Engineer: A tryptophan stands out on one helix of this site. The target is a response regulator from a Leptospiraceae bacterium, possibly a single domain: MNAIICEDHKADAARLHRILESGGFHVVATFENGRQMMDWLLKHPNEAEIVFLDIIMPVLDGYAAFWEIREYKLNVRVVFVSVENSQSVIASVLKLGAQSYITKPFERESVLEHVNKAIKLPLPVWK

The starting design is a 72-residue minibinder: DRLRREVRRHVEATFEEARREGLVERLTMARLYREVVRRARPRIERARGAPVDRRRLQALLAAAFTVVAALQ

This is the structural model for those sequences.
Amino acid sequence: MNAIICEDHKADAARLHRILESGGFHVVATFENGRQMMDWLLKHPNEAEIVFLDIIMPVLDGYAAFWEIREYKLNVRVVFVSVENSQSVIASVLKLGAQSYITKPFERESVLEHVNKAIKLPLPVWK
Amino acid sequence: DRLRREVRRHVEATFEEARREGLVERLTMARLYREVVRRARPRIERARGAPVDRRRLQALLAAAFTVVAALQ
Repeated sequence: MNAIICEDHKADAARLHRILESGGFHVVATFENGRQMMDWLLKHPNEAEIVFLDIIMPVLDGYAAFWEIREYKLNVRVVFVSVENSQSVIASVLKLGAQSYITKPFERESVLEHVNKAIKLPLPVWK
Repeated sequence: DRLRREVRRHVEATFEEARREGLVERLTMARLYREVVRRARPRIERARGAPVDRRRLQALLAAAFTVVAALQ
């Protein structure tokens, strides 16, 4: 299963990459901001099945990118990875169609549990 | 926590301004998000009279907008 990572903190991106590869996922691209990710997604439709999206990033933050994914109705699952642990925020993004939410700091077991649940769900139909 | 509530209050007020101006109907949510944050940030900074950590304020603004938008 093809995955992409959008995270400006290099240590977190590298750790997430290793975890996903150890779980049998192919990380096909990594981006430092949401604008880079959105440009790639628009040029490479259906090449990624799931995106791991940090919220706080330069240029285009993860919430803004999420709104664009919804606007363009892209065929990709969104899993947030963030230090934000407010239950109202988590509930809000899940209500808006995010497939899962992983809080930082993260561990291999937790990441793979969330991902394996998310990939069992159908691709989102954005409203 | 006190800052989180203050940011939420400012974002709610700013979202309502945008609604009265018809922006909620005319703008995509991505553009509405950017406009609401653009308006609310300086208002919060002015109201506090002291610097707020840039990354923390951005996170609070983003969280507040997301919660407000999910209720629509």

How do they meet?

Analyst: Every structure and binding outcome here is computed, not measured. The binder's second and third helices surround that tryptophan, W67, with M29, A30, Y33, F65 and A69. The third also lies along the target's Y63, V89, S92 and L96.

Engineer: The first trial changes the binder with T28->N, T66->L, V67->T and A70->T. What happens?

Analyst: Predicted affinity decreases. T28 originally rests on the target's E71, while the other three cover its Y63, S88, V89, S92 and L96. The variant has no reliable pose, so no single substitution can be blamed.

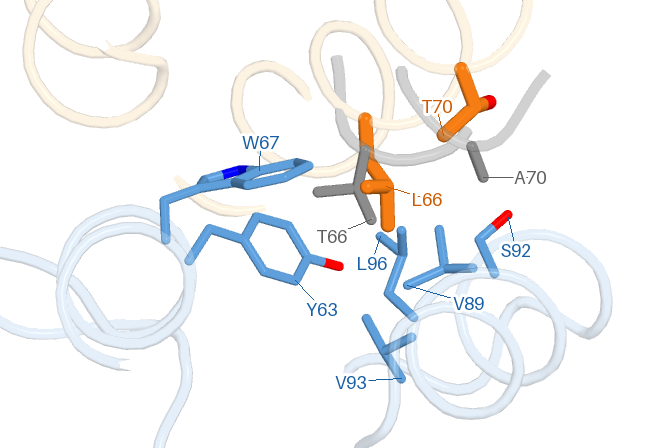
T66->L and A70->T near target Y63, S92 and L96, with old side chains gray, new ones orange and target residues blue, as in all close-ups. In every panel, a dashed line is a polar contact in that particular model; the text goes by what most predictions agree on, which may be fewer bonds.

Engineer: What about Y33->Q, Q58->E, T66->Y and A69->S?

Analyst: They are predicted to weaken binding greatly, leaving the pose uncertain. Y33 and Q58 originally hydrogen-bond to the target's D61, T66 meets its Y63, and Y33 and A69 touch its W67. Losing a ring and putting an acid near D61 could both hurt.

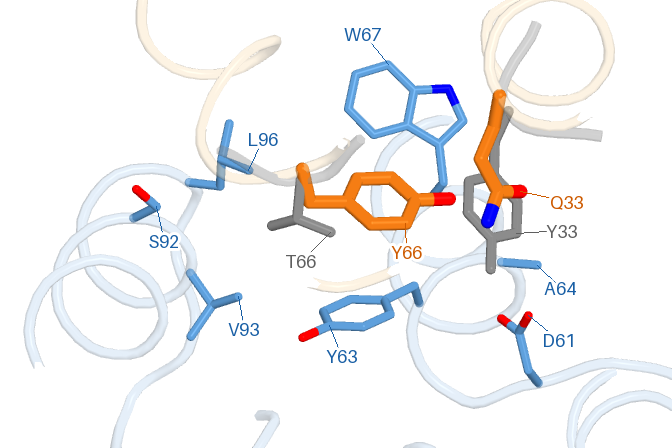
T66->Y and Y33->Q near target D61, Y63 and W67.

Engineer: And V67->I alone?

Analyst: It is predicted to be harmless, with no gain. Both side chains on the third helix lie against the target's S88 and V89, so the extra carbon apparently adds little. The start remains the working design.

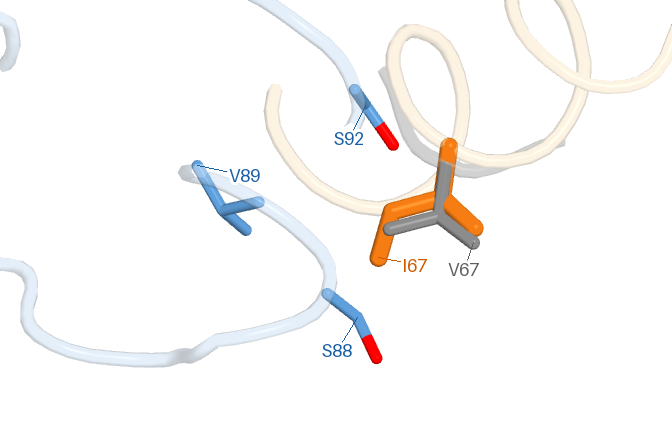
V67->I beside target S88, V89 and S92.

Engineer: How do R4->Y, R55->T, A63->F and A70->V fare?

Analyst: Predicted affinity hardly moves, so they are dropped. The binder shifts, and salt bridges to the target's E84 and D8 vanish. F63 covers target S88, V89 and S92, which alanine hardly reached, while T55 finds target I56 and V70 target W67. Gains and losses may cancel.

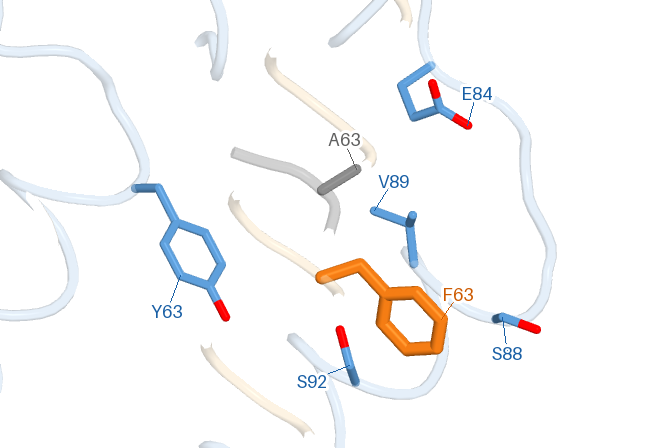
A63->F among target S88, V89 and S92.

Engineer: Next come R34->Y, F65->W, V67->S and A70->F.

Analyst: This set is predicted to diminish binding. It removes R34's salt bridge to target E68 and enlarges residues beside target W67 and L96. Crowding is plausible, but there is no dependable pose to check.

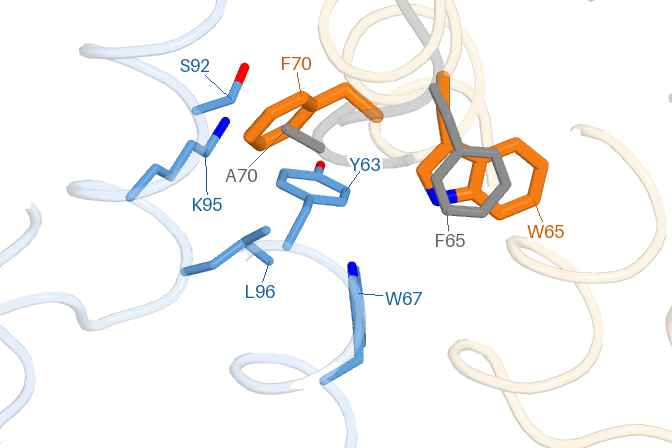
A70->F and F65->W near target W67, S92 and L96.

Engineer: What do M29->Q, R55->V, A62->E and A70->K do?

Analyst: Predicted affinity decreases sharply, and the binder's placement is unresolved. Nonpolar side chains that met the target's W67, Y63 and L96 become polar or charged, probably making them costly to bury. R55's bridge to target D8 also goes.

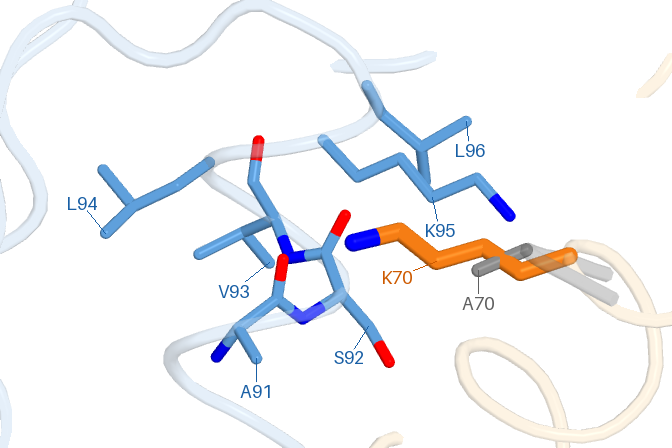
A70->K near target S92, K95 and L96, with the variant laid onto the earlier pose.

Engineer: And R26->G, Q58->N, A63->F and A64->S?

Analyst: Together they are predicted to be harmful. Only Q58 had a firm contact, with target D61, and asparagine may fall short of it. With no trustworthy pose, the cause stays open. The working design is still the start.

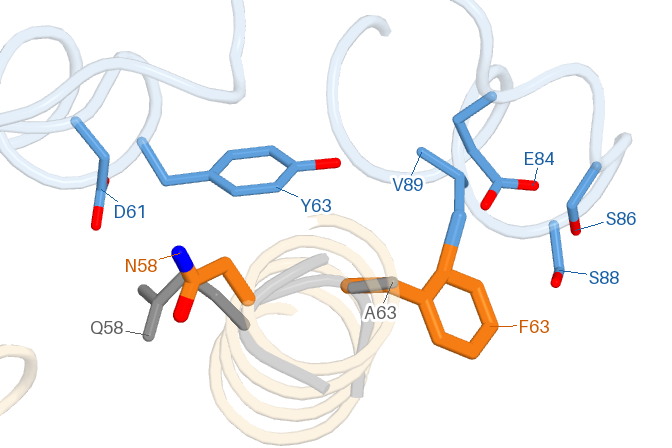
A63->F and Q58->N near target D61, Y63 and V89.

Engineer: What does A62->I do?

Analyst: It is predicted to boost binding greatly and enters the working design. Alanine on the third helix touched target Y63; isoleucine reaches V89 too, probably filling nonpolar space. The binder shifts, bringing Y33 onto target Y63 and R34 onto target L60 and A64, though its links from R4 to E84 and Q58 to D61 break.

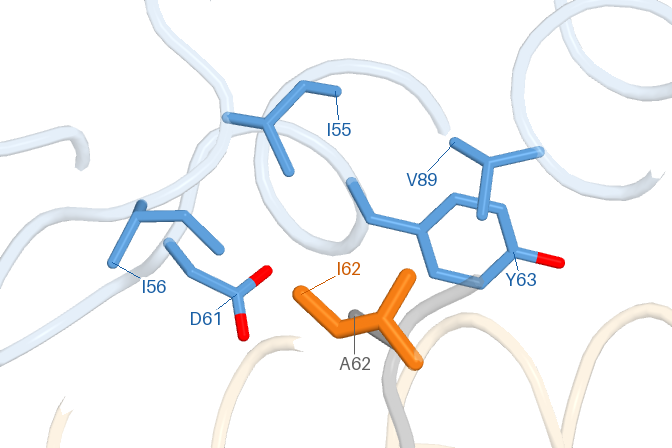
A62->I beside target Y63 and V89.

Engineer: Building on that, A59->N?

Analyst: It is predicted to weaken binding. Alanine only grazed target I56 and E84; asparagine presses on both and hydrogen-bonds to E84. Binder Q58 regains target D61, but T66 loses a hydrogen bond to target S88. The new bonds may not repay the cost of stripping water from polar groups.

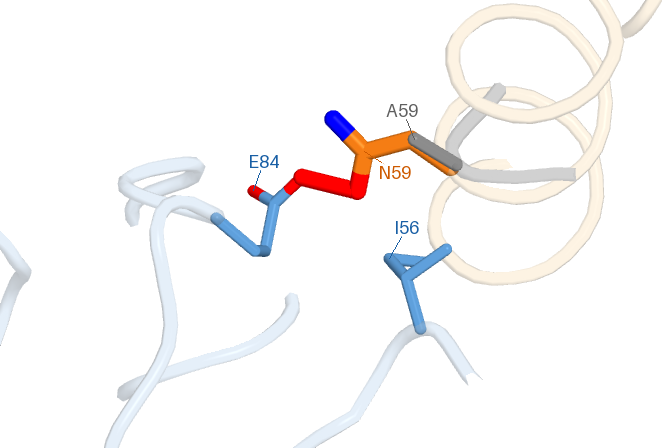
A59->N beside target I56 and E84.

Engineer: What about E12->R on the first helix?

Analyst: Predicted affinity is about the same, and E12 stays. Neither side chain holds a contact with the target, which probably explains why reversing the charge matters so little.

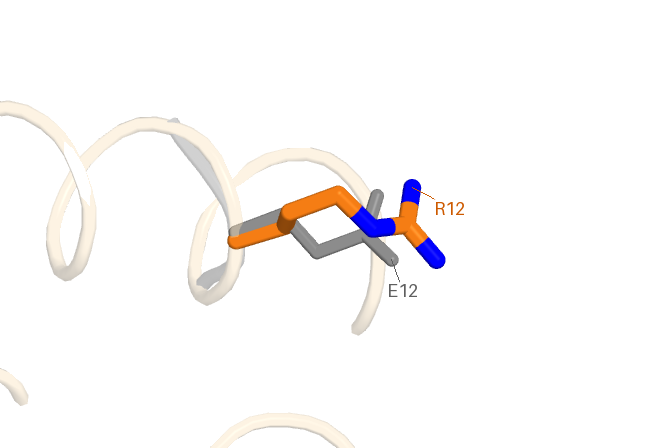
E12->R, with no target residue close enough to draw.

Engineer: And R31->A on the second?

Analyst: It is predicted to be neutral and is not kept. Although its neighbor A30 touches the target, position 31 makes no lasting contact with either side chain.

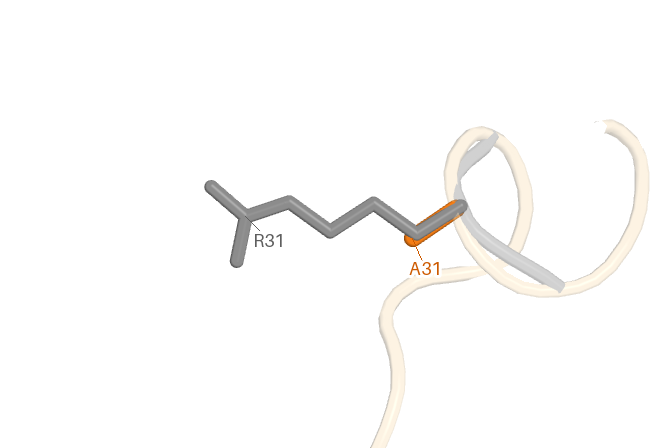
R31->A, with no target residue within drawing range.

Engineer: How do M29->A, A30->D, Y33->F and R55->Y come out?

Analyst: They are predicted to diminish binding severely. The pose moves, and D30 sits near the target's acidic E68 and E71, where repulsion is likely. F33 lacks the hydroxyl that bonded to target D61, A29 offers less surface to target W67, and Y55 loses arginine's hold on target D8 and I56. Any of these could contribute.

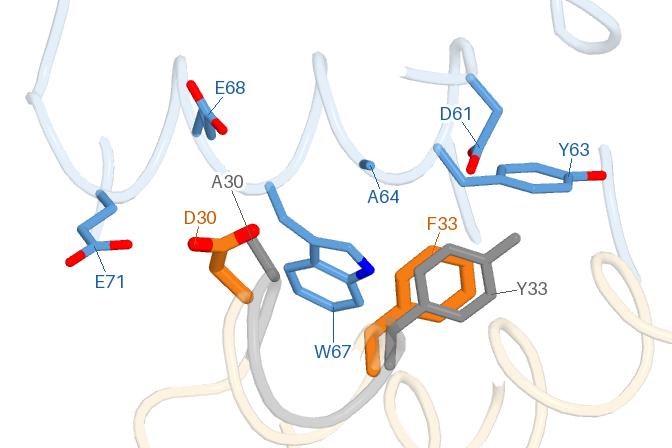
Y33->F and A30->D near target D61, W67, E68 and E71.

Engineer: What about P42->A, D53->N, I62->A and A64->S?

Analyst: The combination is predicted to strengthen binding and becomes the working design. Restored A62 only brushes target Y63, E84 and V89, and the other three positions have no stable target contact before or after. As the binder shifts, R4 regains target E84, A30 meets target E68 and Y33 meets target W67, while R55 releases D8 and I56. Replacing proline may steady the second helix, but the contacts don't single out a cause.

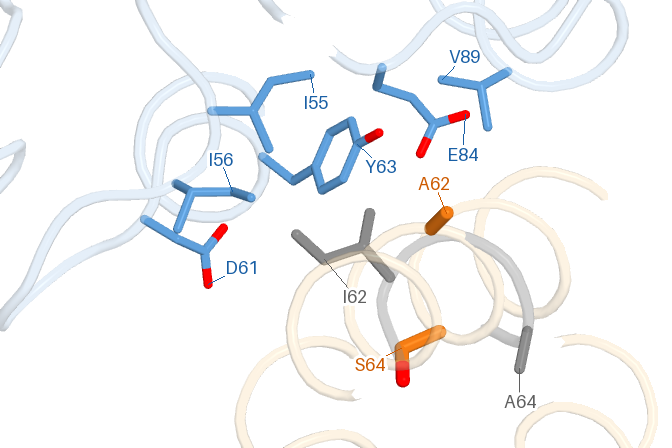
I62->A and A64->S near target Y63, E84 and V89.

Engineer: From there, A62->N?

Analyst: Predicted affinity decreases steeply. Asparagine hydrogen-bonds to target D61 and leans on Y63, but the binder adopts a different pose. Since alanine and isoleucine can both serve here, this spot probably prefers a nonpolar side chain.

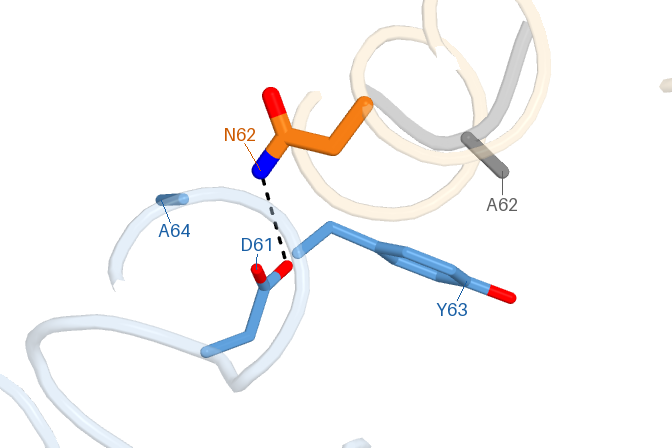
A62->N near target D61, Y63 and A64, with the old binder laid onto the new pose.

Engineer: What does V68->I bring?

Analyst: Predicted binding is essentially unchanged, so valine stays. Both touch target W67 from the third helix, suggesting that valine already supplies enough surface.

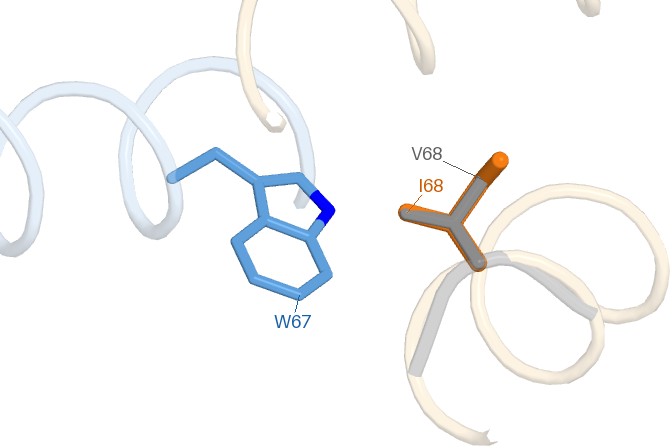
V68->I beside target W67.

Engineer: And L57->G?

Analyst: It is predicted to be harmless, but no better, and is left out. Leucine on the third helix only skims target I56. Glycine loses that touch, and binder R54 also leaves I56, so these contacts seem dispensable.

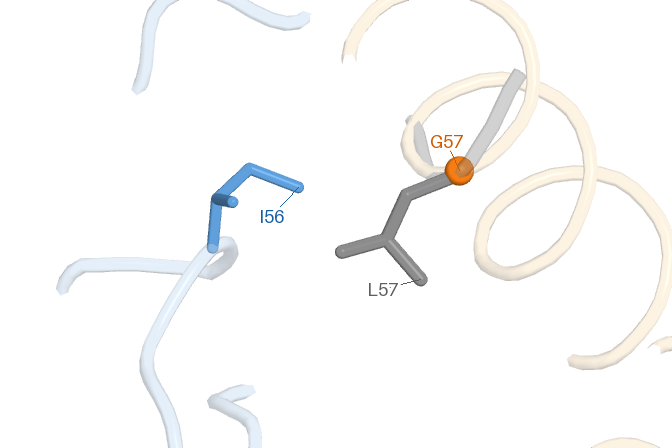
L57->G near target I56.

Engineer: Which design is best overall?

Analyst: The one from trial 13, with a confidently modelled interface and far higher predicted affinity than the start: DRLRREVRRHVEATFEEARREGLVERLTMARLYREVVRRARARIERARGAPVNRRRLQALLAASFTVVAALQ

It differs from the start only by P42->A, D53->N and A64->S. None holds a target contact, so they presumably act through the binder's shape or placement.

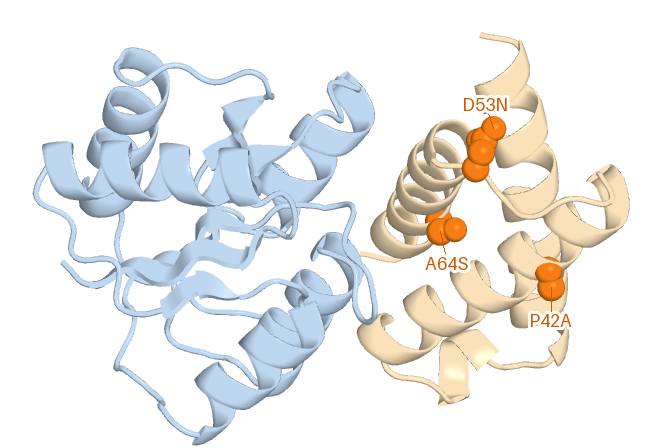
The final complex, with the target pale blue, the binder pale orange and side chains that differ from the start as orange spheres.

Engineer: So what does this target want?

Analyst: The predictions favor nonpolar cover for its W67, Y63 and L96. Binder M29, A30 and V68 flank W67, and the aromatic F65 spans all three, along with target F66, S92 and V93. Y33 suits the site by laying its ring on Y63 and W67 while hydrogen-bonding to D61. Around the rim, binder R4 and Q58 pair with target E84, and T28 with E71. These roles rest on modelled contacts, since none of these positions but 68 is changed alone.

Position 62 has the clearest evidence: the predictions favor alanine or isoleucine, depending on the rest of the binder. They disfavor asparagine at 59 or 62, even when it adds a hydrogen bond. Less certainly, since those substitutions come in groups, they argue against acids near the target's D61, E68 and E71, and against charges on its nonpolar patch.